Side-chain replacements in a nanobody against a carrier domain-containing protein

The target is a carrier domain-containing protein from Actinomycetes.

Target sequence: MDATTANDLSSKVLATVITAVQRVYSGEVDENLDLIAAGFDSLSSMELTTILEQELGVDCTLADIFDTTSLVELADLLVQRINEAGNR

Starting nanobody, numbered sequentially along the chain: QVQLVESGGGSVQPGESLRLSCQASGRIGRIYFSAWYRQAPGKQRELVARIFDSGRTDYGDSAWGRFTISRDNTRNTVYLQMTSLNVEDTAVYYCNGLDVYDDSFANAELYWGRGTQVTVSS

Predicted complex (target, then binder):
């Protein structure tokens, strides 16, 4: 995958993550949002992972939510999974 | 149920040190991570430091180089050693933890303490 294609995917996935978070969270959402600091618990996180799996077509787990500290970090993890799924 | 109780907050002068403690009690599963967050007046709550059961640590930008998170597993206690404090470190510091019961995290419980005030002023 060339650098231009990778940048396009990263931007699209980040936008999808931000939009998904906006559907379940009423506060301000930007790429630096820490979901733990925002008050996400297991229920909120399960709702978010369901949306992300539906929109992106790759696995997203509760551990992914709890292991990351920003939406950029979560998006990067999901980009890696999309790329891995494409390489199989 | 897990309760988190912070201690060690207080008032200090710039350049001084404080050590915060957070003790977990109650029915404890596997503590996946423990963390310190802080919230200054008029600001959003921000990560200060986090330590995972693996020993991996994450530090927020405000803490890098000055603060150290550590854990005593025998006492279920997490510490935040703060050095070179300045007035911008004035905040309520919250202990936070994730308790898990299996690898799916489906029944994971996220806990917050009530917070301890740290005030840095001359």
């Amino acid at each position: 995958m060339d650098a231009t294609t990778a940048n396009d995917l990263s931007s699209k996935v980040l936008a999808t993550v931000i939009t998904a978070v906006q559907r379940v969270y009423s506060g301000e959402v930007d790429e630096n949002l820490d979901l733990i600091a925002a008050g996400f618990d297991s229920l909120s996180s399960m709702e978010l992972t369901t949306i992300l799996e539906q929109e992106l077509g790759v696995d997203c787990t509760l551990a992914d939510i709890f292991d990351t500290t920003s939406l950029v970090e979560l998006a990067d993890l999901l980009v890696q999974r999309i790329n891995e799924a494409g390489n199989r | 149920q897990v309760q988190l109780v912070e201690s060690g907050g207080g008032s200090v002068q710039p350049g001084e040190s404080l050590r915060l403690s957070c003790q977990a009690s109650g029915r404890i599963g596997r503590i996946y991570f423990s963390a310190w967050y802080r919230q200054a007046p008029g600001k959003q709550r921000e990560l200060v430091a986090r330590i995972f059961d693996s020993g991996r640590t994450d530090y927020g930008d405000s803490a890098w180089g000055r603060f150290t998170i550590s854990r005593d597993n025998t006492r279920n206690t997490v510490y935040l050693q703060m050095t070179s404090l300045n007035v911008e470190d004035t905040a309520v510091y919250y202990c936070n933890g994730l308790d898990v019961y299996d690898d799916s995290f489906a029944n994971a419980e996220l806990y917050w303490g009530r917070g301890t005030q740290v005030t840095v002023s001359s």

All structures and effects on binding described here are computed predictions for the interface, not measurements.

1. The first mutant makes Tyr32→Thr and Leu110→Tyr in the starting nanobody, the initial baseline. Tyr32 in CDR1 hydrogen-bonds to target Asp67, and Leu110 in CDR3 rests against target Ile36. Computed binding goes down sharply. No reliable bound arrangement emerges, so contacts cannot show which replacement is responsible.

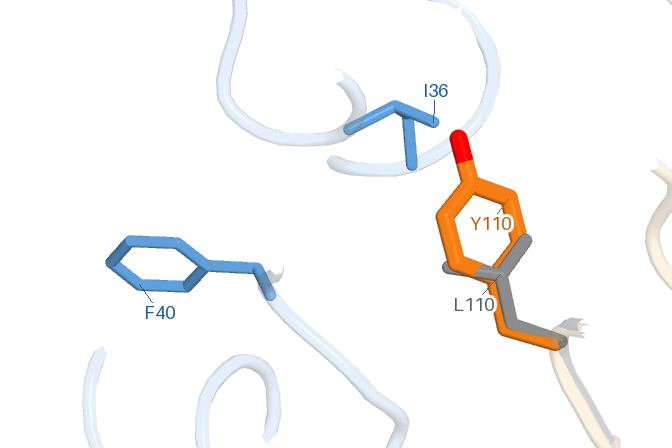
Leu110→Tyr is overlaid on the baseline complex near target Ile36 and Phe40, with the old side chain gray, the new one orange and target residues blue. Throughout, dashed lines are the polar contacts of just the one model drawn; the description keeps to bonds found in a majority of the models.

2. Asp58→Asn, Leu98→Tyr and Ser104→Pro come together. Leu98 in CDR3 lies against target Phe66, while Asp58 and Ser104 graze target Thr69 and Leu62, respectively. The result is a large drop in computed binding. The nanobody's placement becomes uncertain; tyrosine may crowd Phe66, or proline may distort CDR3.

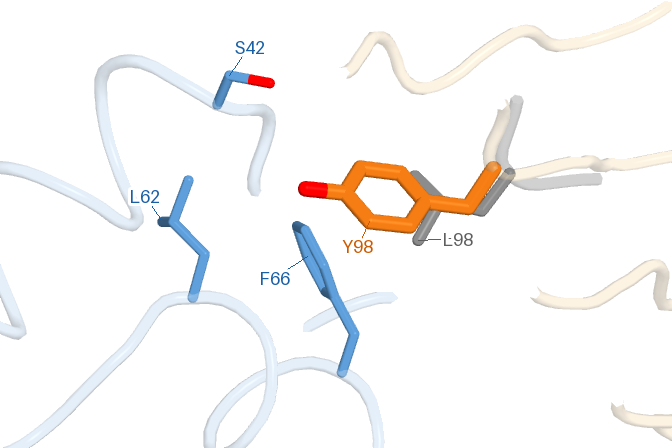
Leu98→Tyr is shown with target Ser42, Leu62 and Phe66.

3. Phe105→Met and Ala108→Trp alter CDR3, where Phe105 contacts target Leu62 and Ala63 and the Ala108 backbone hydrogen-bonds to target Ser42. Computed binding falls steeply. Met105 meets target Phe66, and Trp108 spreads over target Asp41, Ser42, Ser45, Leu62 and Phe66 but loses the hydrogen bond. The bulky ring may displace the loop, so broader contact need not mean a better fit.

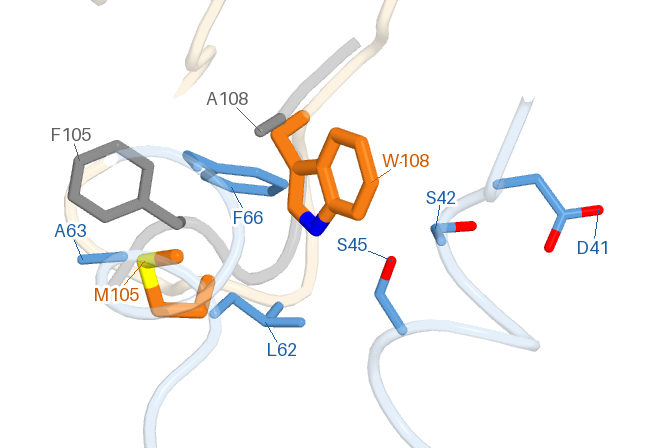
Ala108→Trp and Phe105→Met appear with target Asp41, Ser42, Ser45, Leu62, Ala63 and Phe66.

4. Tyr32→Val and Phe33→Val change neighboring CDR1 residues. Tyr32 bonds to target Asp67, and Phe33 sits against target Ile36 and Phe66. Computed binding goes far down, and no dependable complex is predicted. Valine probably lacks the reach of these rings, though the replacements are not tested separately.

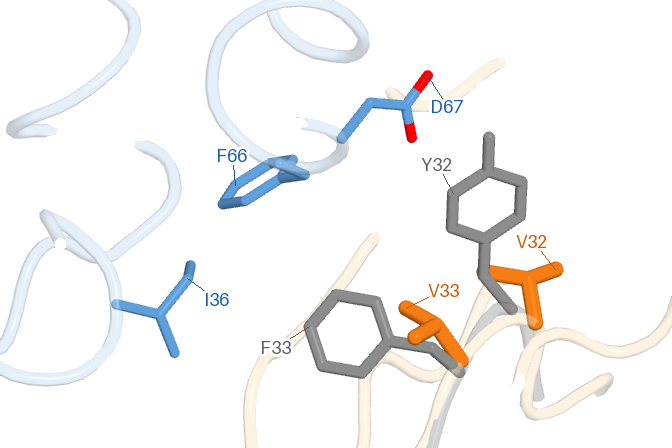
Phe33→Val and Tyr32→Val are overlaid on the baseline complex beside target Ile36, Phe66 and Asp67.

5. Phe52→Tyr adds a hydroxyl to a CDR2 ring that only brushes target Asp67. Computed binding goes up, and this mutant becomes the baseline. Tyr52 settles against Asp67 and hydrogen-bonds to its backbone, while nanobody Arg50 gives up its own bond there. The hydroxyl likely anchors a previously loose ring.

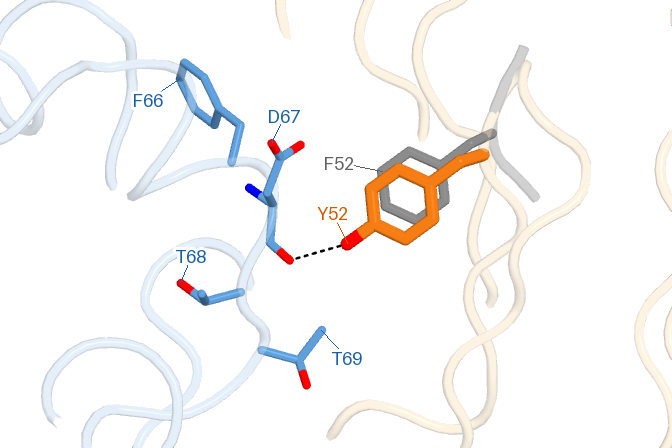
Phe52→Tyr is shown beside target Phe66, Asp67, Thr68 and Thr69.

6. This mutant combines Thr57→Ile and Asp58→Val in CDR2 with Glu109→Leu in CDR3. Asp58 lightly touches target Thr69, and the others make no lasting contact. Computed binding rises, and all three replacements join Tyr52 in the baseline. The new side chains add no contacts themselves, but nanobody Arg50 gains a hydrogen bond to the backbone of target Thr68, and framework Trp112 reaches target Ala37. Removing negative charge may help against this acidic target.

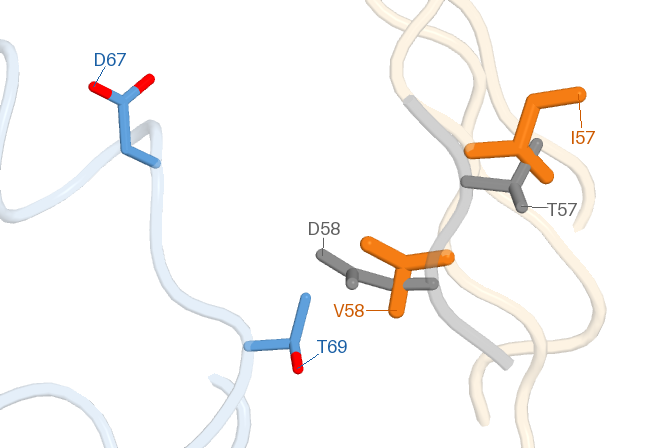
Asp58→Val and Thr57→Ile appear with target Asp67 and Thr69.

7. Tyr52→Phe accompanies Ala108→Ser and Leu110→Asn. In this baseline, Tyr52 hydrogen-bonds to the target backbone at Phe66 and Asp67, Ala108 bonds to target Ser42, and Leu110 contacts target Ile36. Computed binding goes down. Phe52 and Ser108 lose those bonds, although Asn110 bonds to the target backbone at Ile36 and Phe40 and nanobody Ala106 picks up Ser42. Nanobody Arg50 loses its Thr68 bond and a salt bridge to target Asp34. The new polar contacts apparently cannot offset these losses and the reduced packing around Ile36.

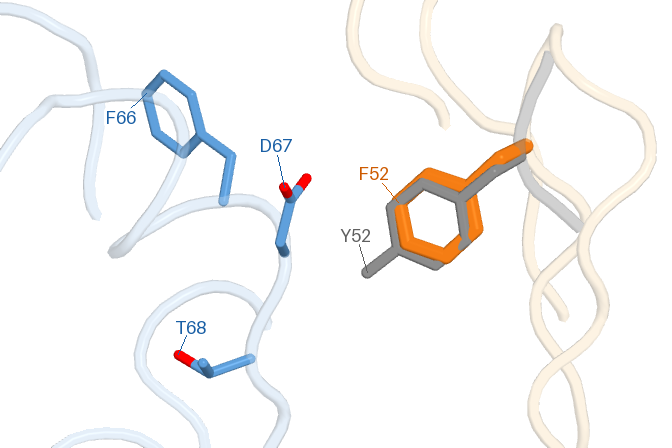
Tyr52→Phe is drawn with target Phe66, Asp67 and Thr68.

8. Tyr52→Lys, Asn96→Leu and Ala106→Phe replace the backbone-bonding tyrosine and two CDR3 residues. Asn96 skims target Ile36, and Ala106 skims target Ser42, Met46 and Leu62. A steep fall in computed binding follows. Lys52 forms a salt bridge with target Asp67 and Phe106 meets Met46, but framework Leu47 leaves target Thr69, and nanobody Arg50 trades target Asp34 and Thr68 for the Asp67 backbone. The new contacts seem to come at the expense of the surrounding fit.

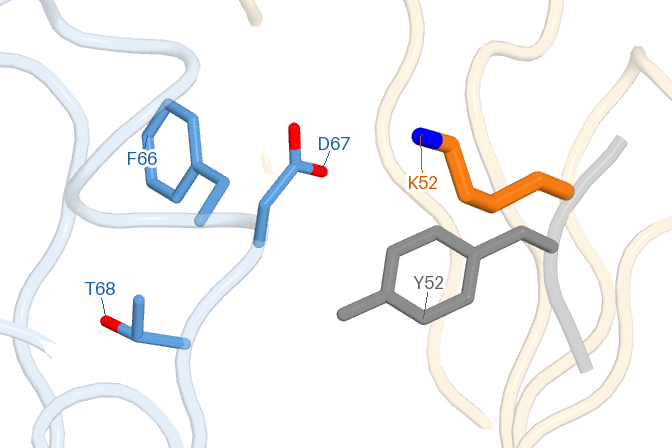
Tyr52→Lys is shown near target Phe66, Asp67 and Thr68.

9. Arg50→Tyr is paired with Ser104→Asp. Arg50 in CDR2 links target Asp34 with the target backbone at Phe66 and Thr68, whereas Ser104 hardly reaches target Leu62. Computed binding drops greatly, and the model finds no convincing placement. A plausible cause is that tyrosine cannot reproduce arginine's charge and branched hydrogen bonding.

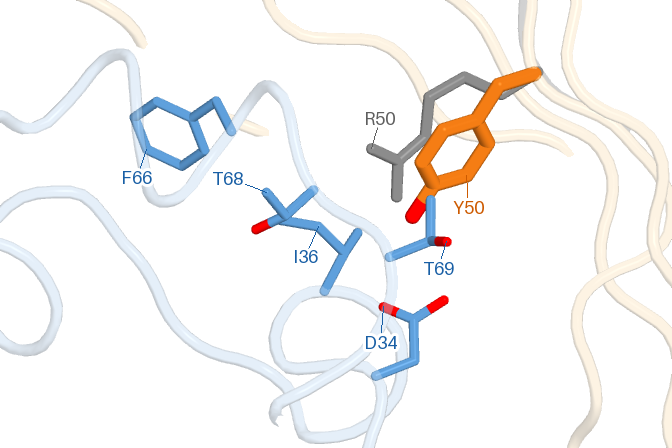
Arg50→Tyr is overlaid on the baseline complex among target Asp34, Ile36, Phe66, Thr68 and Thr69.

10. Tyr52→Phe alone removes the hydroxyl that bonds to the target backbone at Phe66 and Asp67. Computed binding declines. The ring still lies against Asp67 and no other contacts change, which points to the hydroxyl's hydrogen bonds as tyrosine's advantage.

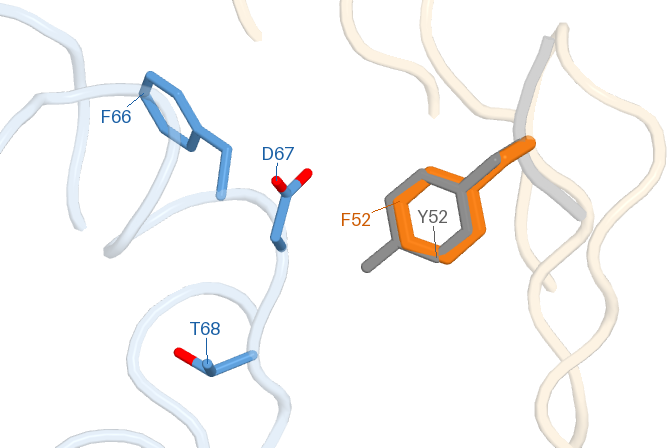
Tyr52→Phe appears beside target Phe66, Asp67 and Thr68.

11. Tyr52→Asn and Leu98→Ile change residues resting on target Asp67 and Phe66, respectively. Computed binding goes down markedly. Ile98 keeps the Phe66 contact, but Asn52 scarcely reaches Asp67, and nanobody Arg56 loses its hydrogen bond to that residue's backbone. Asparagine can form hydrogen bonds but is probably too short here, and isoleucine's different branching may also contribute.

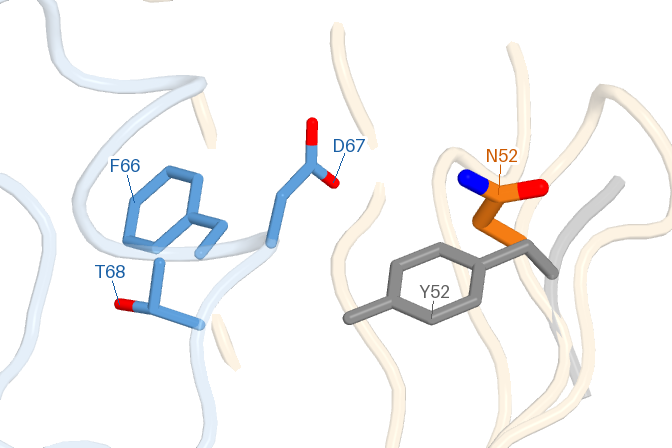
Tyr52→Asn is drawn with target Phe66, Asp67 and Thr68.

12. Tyr52→Ala and Val58→Ala shorten the ring lying against target Asp67 and the side chain grazing target Thr69. The loss of computed binding is large. Neither alanine stays in touch with the target, and nanobody Arg50 releases target Asp34 and Thr68. The larger side chains may help hold CDR2 in position.

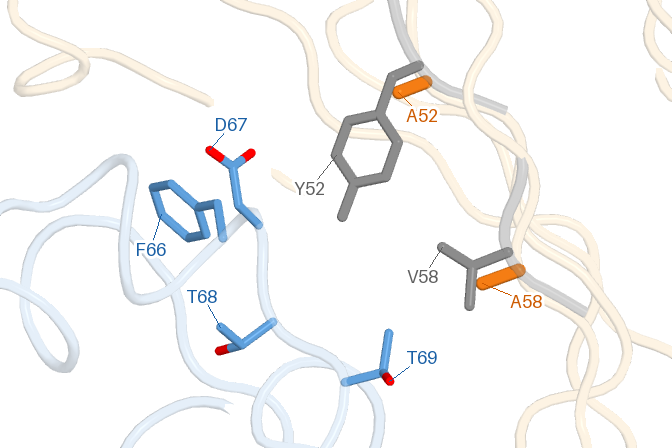
Tyr52→Ala and Val58→Ala appear with target Phe66, Asp67, Thr68 and Thr69.

13. Tyr52→Phe, Ile57→Thr and Val58→Asp restore the starting CDR2. Tyr52 bonds to the target backbone, Ile57 has no stable partner, and Val58 brushes target Thr69. Computed binding falls sharply. The hydroxyl's bonds disappear, and nanobody Arg50 shifts from target Asp34 and Thr68 to the Asp67 backbone. The fall exceeds that of mutant 10, suggesting that position 57, 58 or both matter indirectly, perhaps because Asp58 competes for Arg50.

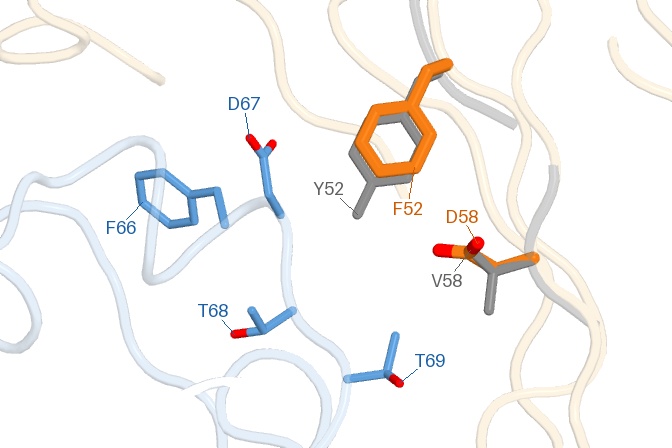
Tyr52→Phe and Val58→Asp are shown with target Phe66, Asp67, Thr68 and Thr69.

14. Arg56→Gln replaces a CDR2 residue that hydrogen-bonds to the backbone of target Asp67. Computed binding ends far below the baseline. Gln56 makes no persistent contact, and nanobody Arg50 loses target Asp34 and Thr68. Arginine's length and positive charge likely both suit this acidic patch.

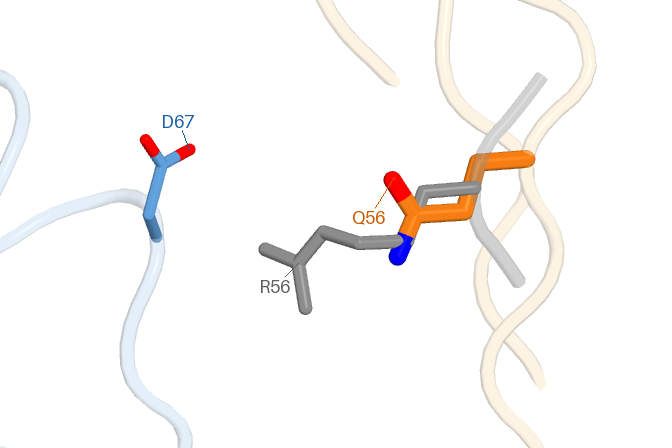
Arg56→Gln is drawn beside target Asp67.

15. This mutant carries Tyr52→Phe, Val58→Ser and Phe105→Leu. Tyr52 bonds to the target backbone and Val58 skims target Thr69. Phe105 now covers target Leu62, Ala63 and Phe66, with its backbone bonded to target Ser42. Computed binding goes down. Leu105 preserves its position's contacts, Ser58 loses touch, and Phe52 retains only its packing on target Asp67. The missing hydroxyl could suffice to explain a decline like that of mutant 10.

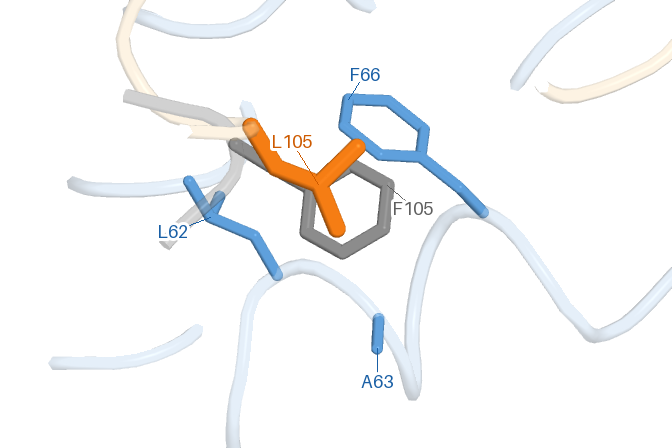
Phe105→Leu appears with target Leu62, Ala63 and Phe66.

16. Ser104→Asp and Phe105→Leu change adjacent CDR3 residues, the first grazing target Leu62 and the second covering target Leu62, Ala63 and Phe66. Computed binding goes up, making this the new baseline. Asp104 has no regular target contact, Leu105 keeps the packing and the backbone bond to target Ser42, and nanobody Tyr32 gains contact with target Phe66. A subtle adjustment of fit is possible, but the contacts do not reveal which replacement helps. The tolerance of Asp104 here suggests that Arg50→Tyr drives the loss in mutant 9.

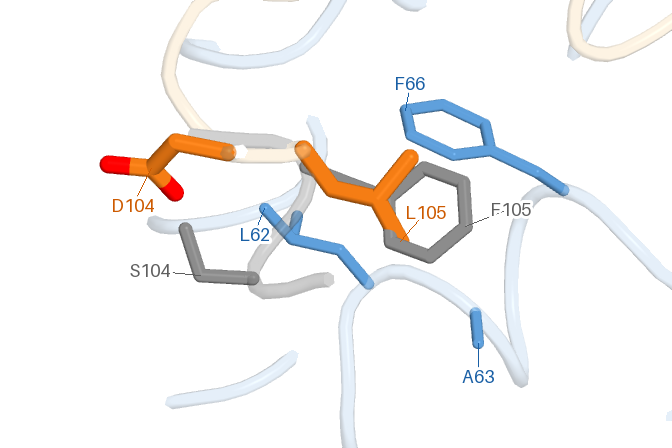
Phe105→Leu and Ser104→Asp are shown with target Leu62, Ala63 and Phe66.

Mutant 16 is the best design overall, with computed binding far above that of the starting nanobody. It carries Phe52→Tyr, Thr57→Ile, Asp58→Val, Ser104→Asp, Phe105→Leu and Glu109→Leu.

Final sequence: QVQLVESGGGSVQPGESLRLSCQASGRIGRIYFSAWYRQAPGKQRELVARIYDSGRIVYGDSAWGRFTISRDNTRNTVYLQMTSLNVEDTAVYYCNGLDVYDDDLANALLYWGRGTQVTVSS

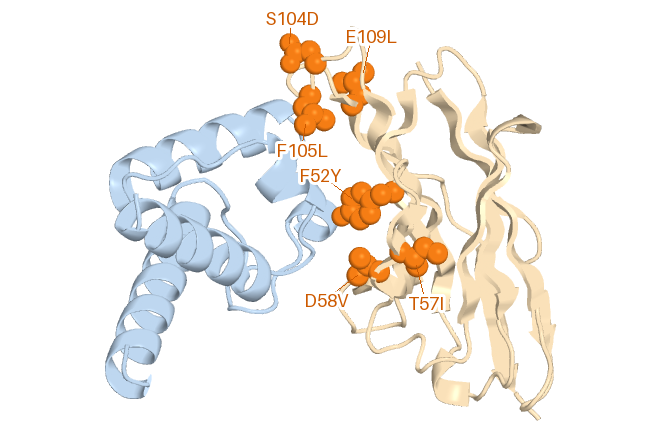
The final complex has the target in pale blue and the nanobody in pale orange, with side chains that differ from the start as orange spheres.

Against this target, the predictions favor long hydrogen-bond donors in CDR2. Nanobody Arg50 pairs with target Asp34 and, together with Tyr52 and Arg56, holds the target backbone from Phe66 to Thr68. Single replacements support Tyr52 and Arg56 most directly. Beside them, the nonpolar pair Ile57 and Val58 is preferred to threonine and aspartate.

The favored design also covers the target's nonpolar surface. Nanobody Phe33, Tyr37, Leu110 and Trp112 gather around target Ile36, while nanobody Tyr32, Leu98 and Leu105 meet target Phe66. A small residue at nanobody position 108 appears to help the CDR3 backbone bond to target Ser42. The predictions disfavor losing the Tyr52 hydroxyl or either of these CDR2 arginines and, less certainly because the replacements come in groups, shrinking the CDR1 aromatics or placing bulky rings at nanobody positions 98, 106, 108 and 110.